# A minibinder against Boletus edulis lectin

The target was Boletus edulis lectin.

Target sequence: TYSITLRVFQRNPGRGFFSIVEKTVFHYANGGTWSEAKGTHTLTMGGSGTSGVLRFMSDKGELITVAVGVHNYKRWCDVVTGLKPEETALVINPQYYNNGPRAYTREKQLAEYNVTSVVGTRFEVKYTVVEGNNLEANVIFS

Starting binder sequence: GARRITRREFVRIVADLSPLVKEYGIRIEVNQTTEHTDDADGPTDTILDIFYGGPEPVARFVYTSR

Predicted starting complex, target first:
């Protein structure tokens, strides 16, 4: 069993405050769930090879996804920005698998990733506990 | 009970509800179960649960892809 606990920090609300609009889990037979407590979000996974995506929408309509998971017993993460309304997390989550267009990103097993969207919002995912079965990461919007 | 719909209808529902999630306190959860990872194709079952006002979903939709 693996867990990834995300703490979300929004440092620049002037560009719009982000809310989660979709939570997905993609798993191989062993299950996975998201849970939430006091501003933290935990993905619990039955085993390696599972991931989840949180899709965020700002007050200004900006859409992004944060993906986290475990591949070959190591954590990975990604952020996708500039999403159209139909580019939902249910579409994006499977793209990390089956030689899909995002499989390469999962395979990198990154402990952090950051990107600035075309409208200037900065997104960062950084694991603070990078090894073991109980992983932790910060998600920062600025 | 669960209602079978197409993937396109799934995406449409999720996209259309997204702007309303914060305003109405909706929660959208998707669970996708697959037999396979990078090495082989297999069926994927996708379940969409929509929550409003309680711990039980007010709507559930499913589709299966090959």
């Amino acid at each position: 069993t693996y867990s990834i606990t995300l703490r979300v920090f929004q440092r620049n609300p002037g560009r719009g405050f982000f809310s989660i609009v979709e939570k997905t889990v993609f798993h191989y037979a062993n299950g996975g769930t998201w849970s939430e407590a006091k501003g933290t979000h935990t993905l619990t996974m039955g085993g390696s090879g599972t991931s989840g995506v949180l899709r965020f929408m700002s007050d200004k309509g900006e859409l992004i996804t944060v993906a986290v998971g475990v591949h070959n017993y190591k954590r990975w993460c990604d952020v996708v920005t500039g999403l159209k309304p139909e580019e939902t997390a249910l579409v994006i989550n499977p793209q990390y698998y089956n030689n899909g267009p995002r499989a390469y990103t999962r395979e990198k097993q990154l402990a952090e990733y950051n990107v600035t969207s075309v409208v200037g919002t900065r997104f960062e995912v950084k694991y603070t506990v990078v090894e073991g079965n109980n992983l932790e990461a910060n998600v920062i919007f600025s | 009970g669960a209602r079978r719909i197409t993937r396109r209808e799934f995406v449409r529902i999720v996209a259309d509800l997204s702007p309303l999630v914060k305003e109405y306190g909706i929660r959208i959860e998707v669970n996708q179960t697959t037999e396979h990872t990078d090495d082989a194709d297999g069926p994927t079952d996708t379940i969409l649960d929509i929550f409003y006002g309680g711990p039980e979903p007010v709507a559930r939709f499913v589709y299966t892809s090959r």

The structures and binding outcomes described here are computed predictions, with no experimental measurements behind them.

## The binder's helix, first strand and loop

The first mutant carried T34S. Thr34, in the binder's loop, lay against target Phe26 and shared a backbone hydrogen bond with target His27. The mutant was predicted to be on par with its parent, the best design so far, which was kept. Serine preserved both interactions, suggesting that the threonine methyl group contributed little here.

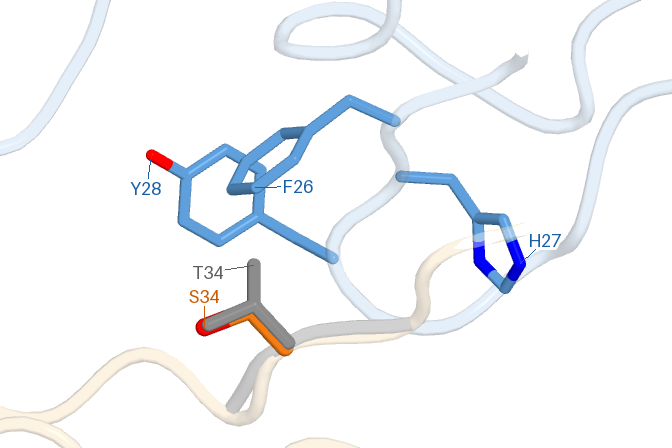
T34S beside target Phe26, His27 and Tyr28, with the old side chain in gray, the new one in orange and target residues in blue. Each close-up shows one of several predicted models, with close polar atoms joined by dashes; only those that persist from model to model count as bonds in the text.

P19E replaced a proline in the binder's helix that rested on target Met57. The mutation severely compromised predicted affinity, and the mutant could not be placed on the lectin with confidence. A charged carboxylate was probably a poor substitute for a compact, nonpolar ring next to methionine.

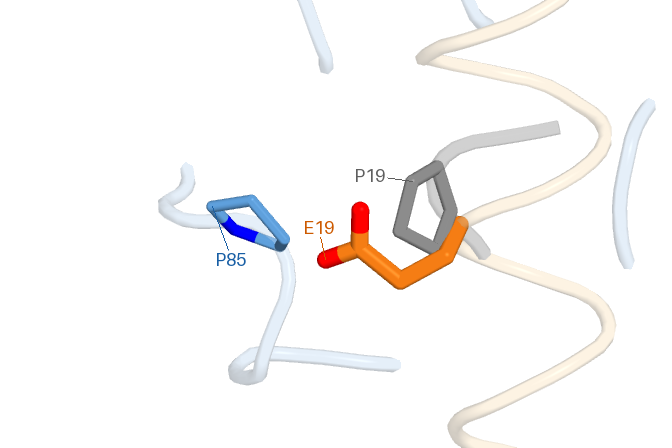
P19E with target Pro85, the parent superimposed on the mutant's pose.

I28L and T34L were made together. Binder Ile28, in the first strand, touched target Glu22 and paired with the backbone of target Lys23, while binder Thr34 met target Phe26 and His27. The variant was expected to bind more weakly than the parent, though with some doubt. Leu28 kept the backbone pairing but lost Glu22, whereas Leu34 added contact with target Tyr28 and a backbone hydrogen bond to target Ala29. The altered branching at position 28 may have fitted less well, but the two effects could not be separated.

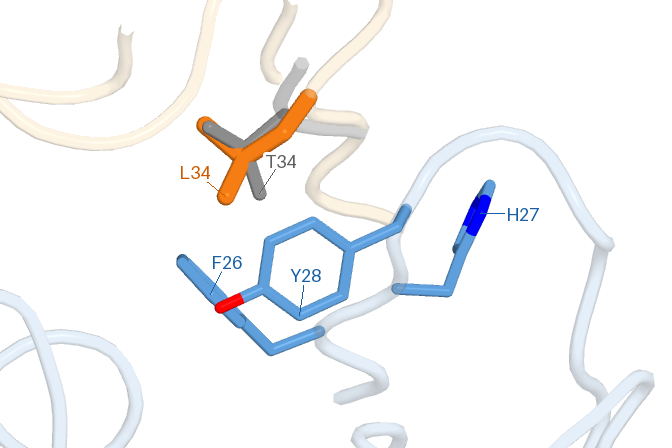
T34L, from the I28L and T34L mutant, with target Phe26, His27 and Tyr28.

V21E changed the binder's Val21, a helix residue that sat against the target's own Val21. Computed affinity turned out far lower, and no reliable binding arrangement emerged. Two valines can shield each other from water, whereas glutamate is costly to strip of water, which probably made it unsuitable for this spot.

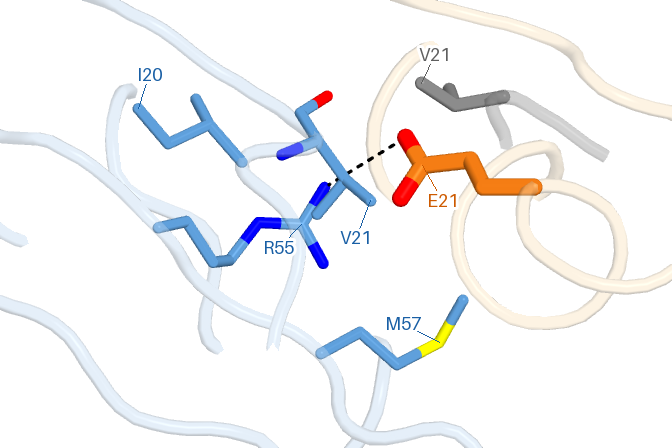
Binder mutation V21E with target Ile20, Val21, Arg55 and Met57.

T37Q lengthened a binder loop residue that only grazed target Tyr28 and Asn98. In the model, it rendered the binder no more or less sticky. Gln37 settled against Tyr28, but the binder's helix lost contacts with target Pro85 and Leu90. The changes may have offset one another, or each may have been worth little.

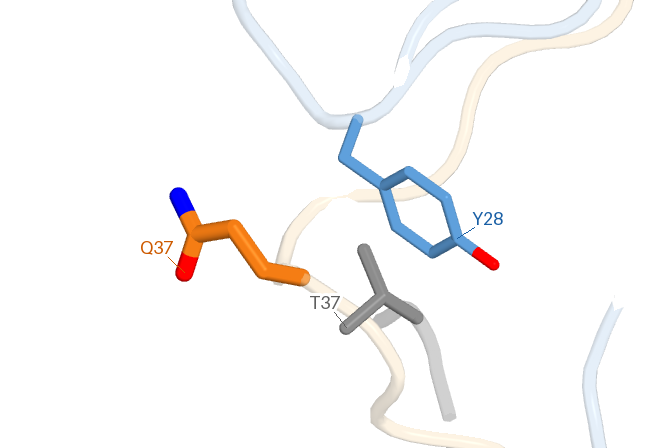
T37Q with target Tyr28, the parent superimposed on the mutant's pose.

V11N and S18F altered two helix positions at once. Binder Val11 touched target Glu86, Leu90 and Val91, and binder Ser18 lay against target Val21 while hydrogen bonding to target Arg55. The prediction was a much worse binder, with no dependable pose. Asparagine brought a polar amide to a largely nonpolar contact, and phenylalanine replaced a small hydrogen-bonding group with a bulky ring. Either could have been responsible.

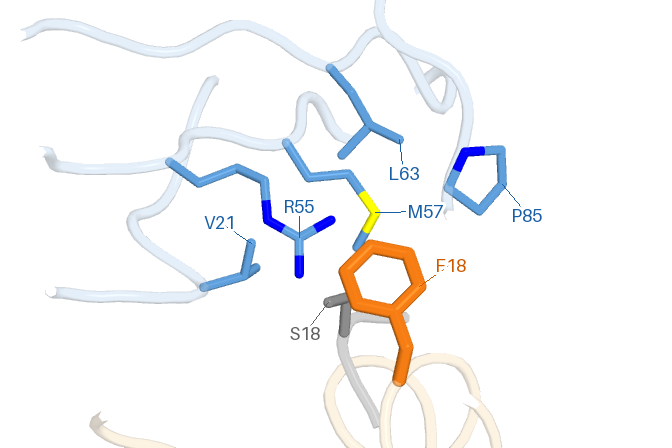
S18F, from the V11N and S18F mutant, with target Val21, Arg55, Met57, Leu63 and Pro85.

V30T exchanged a methyl group for a hydroxyl in the binder's first strand. Val30 paired with the backbone of target Lys23 and Val25, and its side chain nestled against target Thr24 and Leu90. The mutant was predicted to be a far poorer binder than the parent. Thr30 retained all these contacts, although binder Val11 and Val14 lost touch with Leu90, and binder Gln32 traded its hydrogen bond to that residue's backbone for packing. Because threonine and valine are nearly the same shape, the likely cost lay in burying a hydroxyl beside leucine without a good partner.

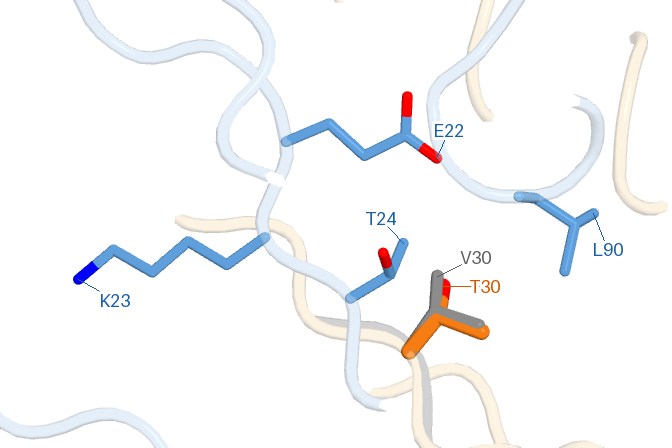
V30T with target Glu22, Lys23, Thr24 and Leu90.

## Around target Phe26 and Tyr28

T44I altered the binder's second strand, where Thr44 scarcely reached target Phe26. The mutation greatly boosted predicted affinity, and this mutant became the parent. Ile44 packed against the Phe26 ring. Elsewhere, binder Gln32 gained contact with target Leu90, and binder Thr33 formed hydrogen bonds to the backbone of target His27 and Ala29. The larger, nonpolar side chain probably covered aromatic surface that threonine had left open, and may have helped seat the first strand.

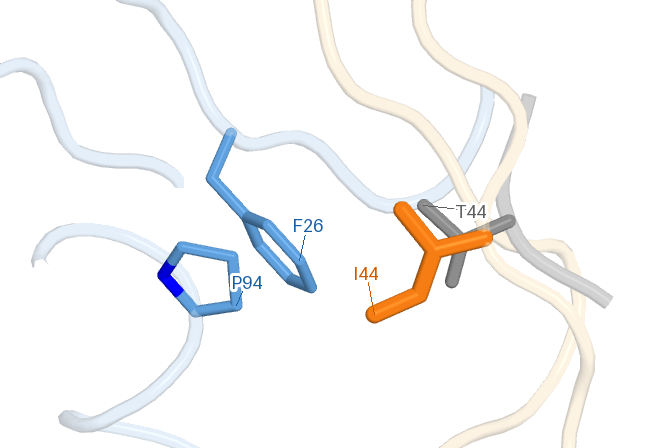
T44I with target Phe26 and Pro94.

T34Q was made in this new parent, where binder Thr34 touched target Phe26 and Tyr28 and paired with the backbone of target His27 and Ala29. The variant was expected to show slightly stronger binding, and it was carried forward with Ile44. Gln34 kept both aromatic contacts and the His27 bond, lost the Ala29 bond, and formed a hydrogen bond to target Asn98. The reach of its amide may explain the small net gain.

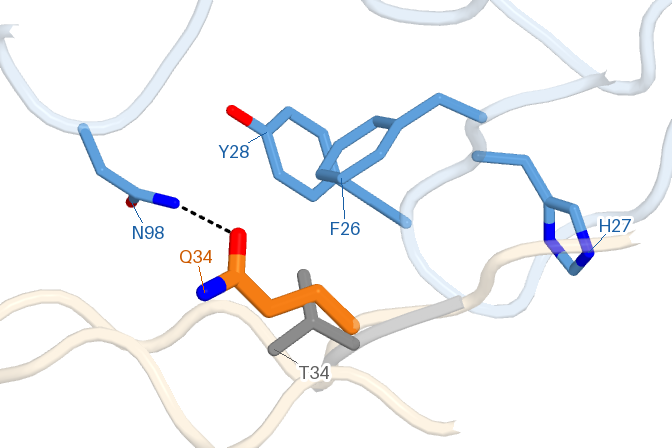
T34Q with target Phe26, His27, Tyr28 and Asn98.

Q34P then replaced that glutamine, which linked the binder to target Phe26, His27, Tyr28 and Asn98. Modelled affinity came out slightly lower, so Gln34 stayed. Pro34 still touched both rings but made neither hydrogen bond, and binder Thr33 shifted its bond from the His27 side chain to the backbone. Proline has no backbone NH and no polar side chain, which plausibly accounted for the loss, while the retained packing may have limited it.

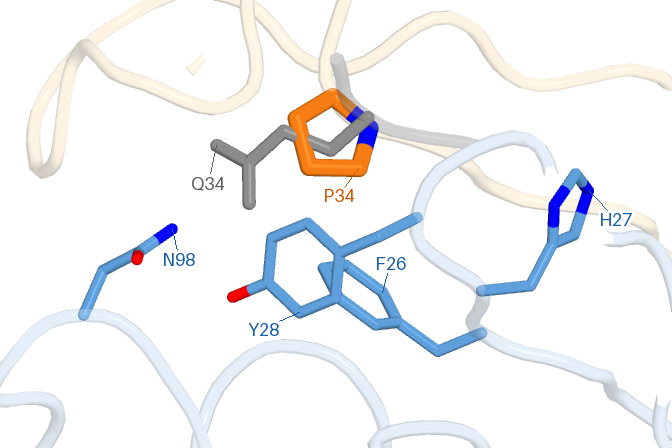
Q34P with target Phe26, His27, Tyr28 and Asn98.

## The rim of the interface and the paired strand

K22P and T37P introduced two prolines. Binder Lys22, in the helix, touched target Ser19 and formed a salt bridge with target Asp59, while binder Thr37 had no lasting contact in this parent. The computed result was essentially no change in binding, and neither mutation was kept. Pro22 still met Ser19 but gave up the salt bridge, and Pro37 lay against target Tyr28 as binder His36 left it. The salt bridge seemed dispensable, as ion pairs open to water often are, though gains in the loop could have masked a cost.

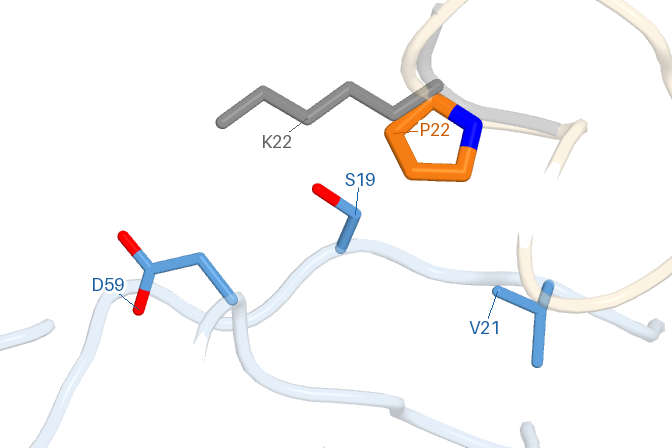
K22P, from the K22P and T37P mutant, with target Ser19, Val21 and Asp59.

D41S removed a charge from the binder's loop, where Asp41 only brushed target Asn98. The mutant was predicted to bind about as well as the parent and was not retained. Ser41 formed a hydrogen bond to Asn98, but such a bond in a loop may do little more than replace one to water.

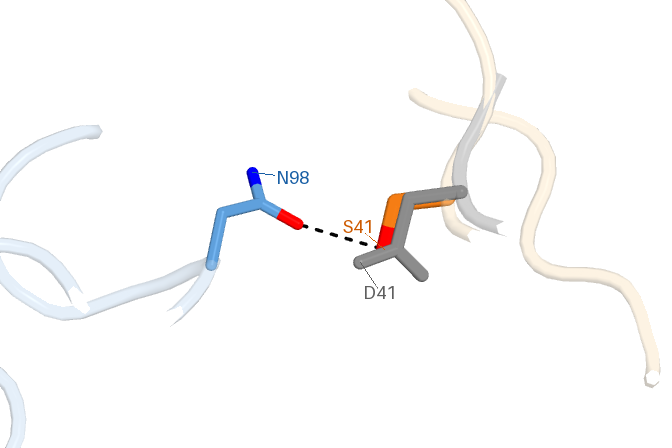
D41S with target Asn98.

I28H changed the binder strand residue that leaned on target Glu22 and paired with the backbone of target Lys23. The mutation sharply reduced predicted affinity and left no trustworthy model of the complex. Isoleucine is nonpolar and, being branched at the β-carbon, favors a strand conformation. The flat, polar imidazole probably suited neither the available space nor the strand as well.

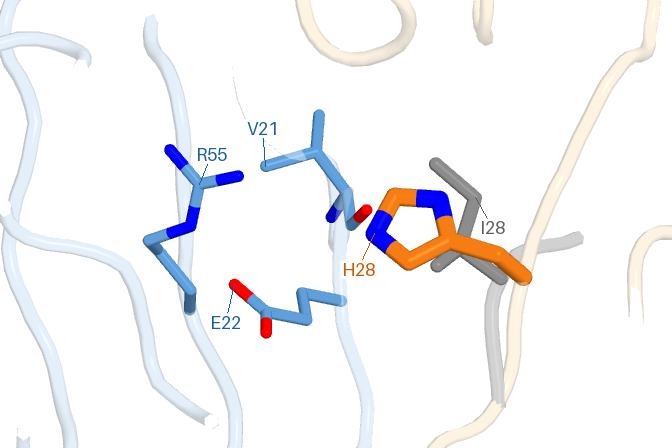
I28H with target Val21, Glu22 and Arg55.

T37P and G42A changed two binder loop residues, neither in steady contact with the target. The variant was expected to bind on par with the parent, which remained in place. Pro37 again met target Tyr28 while binder His36 lost it, and Ala42 found no lasting partner. Both substitutions restrict backbone motion, but any stiffening apparently brought little benefit.

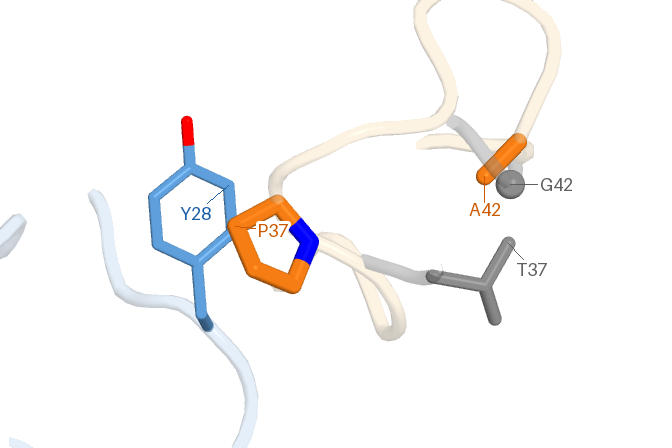
T37P and G42A with target Tyr28, the parent superimposed on the mutant's pose.

Q34T was next combined with T37P. Binder Gln34 touched target Phe26 and Tyr28 and bonded to target His27 and Asn98, while binder Thr37 had no regular partner. Predicted affinity turned out lower, and the pair was dropped. Thr34 kept the aromatic contacts and the His27 bond but lost Asn98, and Pro37 once more lay on Tyr28. Since T34Q alone had helped slightly and both earlier T37P mutants had been neutral, losing the glutamine was a plausible contributor.

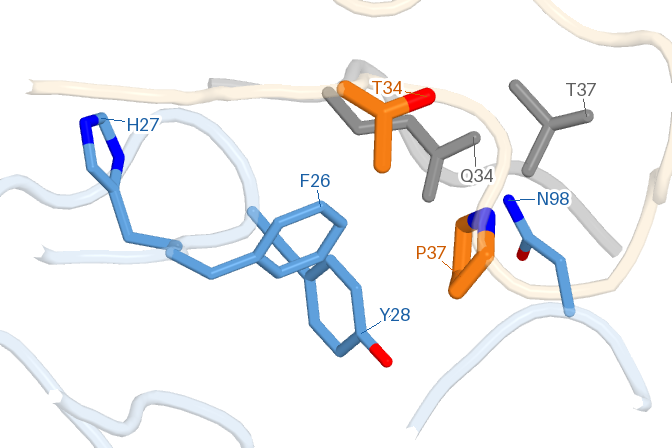
Q34T and T37P with target Phe26, His27, Tyr28 and Asn98.

## The helix and the surface around target Leu90

R7I and I28M paired a helix mutation with a strand mutation. Binder Arg7 made only glancing contact with target Val91, and binder Ile28 met target Glu22 and Lys23. In the model, the pair left the binder about as sticky as before, and it was not adopted. Ile7 merely skimmed target Leu90, while Met28 kept the Lys23 backbone bond and lost Glu22. That side-chain contact therefore seemed inessential. Flexible, nonpolar methionine may have fitted where histidine could not, although compensation by Ile7 could not be excluded.

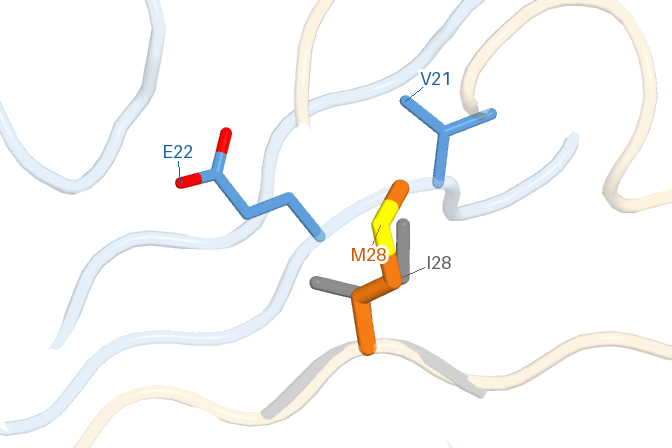
I28M, from the R7I and I28M mutant, with target Val21 and Glu22.

F10A and Q34T were made together. Binder Phe10 rested on target Leu90, and binder Gln34 engaged target Phe26, His27, Tyr28 and Asn98. The prediction was a better binder, which became the parent. Ala10 hardly reached Leu90, and binder Val11 and Val14 lost contact with it. Thr34 exchanged the Asn98 bond for a backbone bond to target Ala29, binder Thr33 regained the His27 backbone, and binder Ile44 extended to target Pro94. Threonine at position 34 had shown no advantage over glutamine before, so removing the phenyl ring may have let the binder settle differently. F10A was never tested alone, however, and the contacts did not clearly explain the gain.

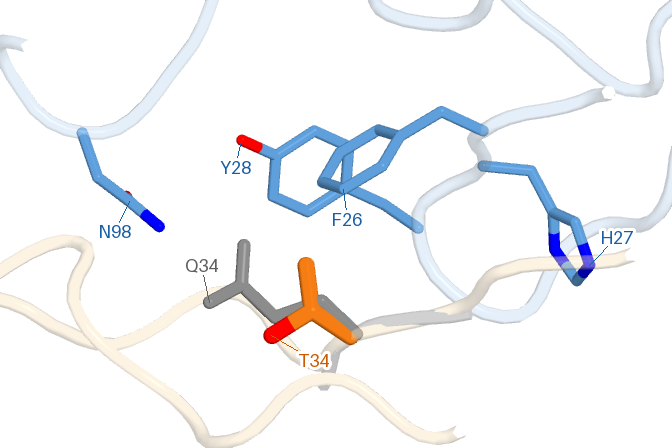
Q34T, from the F10A and Q34T mutant, with target Phe26, His27, Tyr28 and Asn98.

D16A replaced an aspartate in the binder's helix that had no consistent contact with the target. The mutation left predicted affinity about the same, and the parent was kept. Ala16 likewise stayed clear of the lectin. Alanine generally favors helices more than aspartate does, but that apparently mattered little at this position.

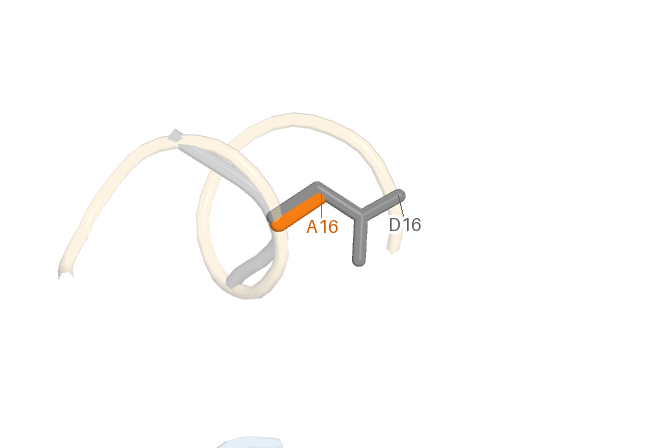
D16A, with no target residue near enough to be drawn.

## The interface as a whole

The best design of the series carried F10A and T44I, with position 34 back at threonine, and was predicted to bind far better than the starting design.

Its sequence was: GARRITRREAVRIVADLSPLVKEYGIRIEVNQTTEHTDDADGPIDTILDIFYGGPEPVARFVYTSR

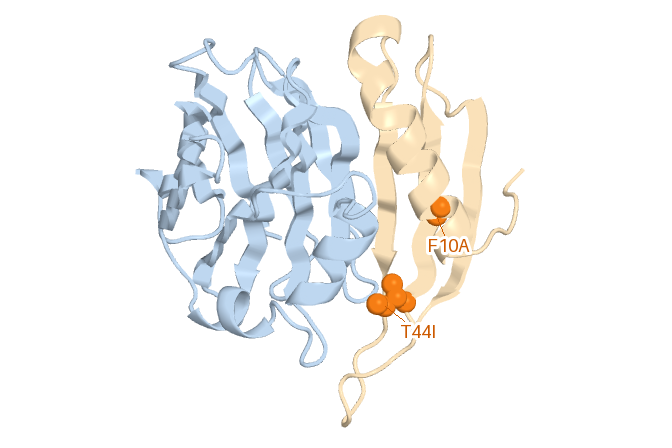
The final complex, with the target in pale blue, the binder in pale orange and the side chains changed by F10A and T44I as orange spheres.

The predictions favored a binder whose first strand and loop paired, through positions 28, 30, 32 and 34, with the backbone of target Lys23, Val25, His27 and Ala29. Nonpolar side chains were preferred alongside this pairing: binder Val30 against target Thr24 and Leu90, isoleucine or perhaps methionine at position 28, and Ile44 on target Phe26, the clearest single gain. Position 34 accepted serine, threonine or glutamine, with proline slightly disfavored.

On the binder's helix, the predictions favored keeping Pro19 against target Met57 and Val21 against the target's Val21. Nonpolar Val11 and small, hydrogen-bonding Ser18 also appeared worth preserving in the binder, though they were changed only together, and position 10 did not need a large ring. The changes to avoid were a negative charge at 19 or 21, histidine at 28 and even a single hydroxyl at 30. Extra loop contacts from positions 37 and 41 to target Tyr28 and Asn98 brought no clear predicted benefit.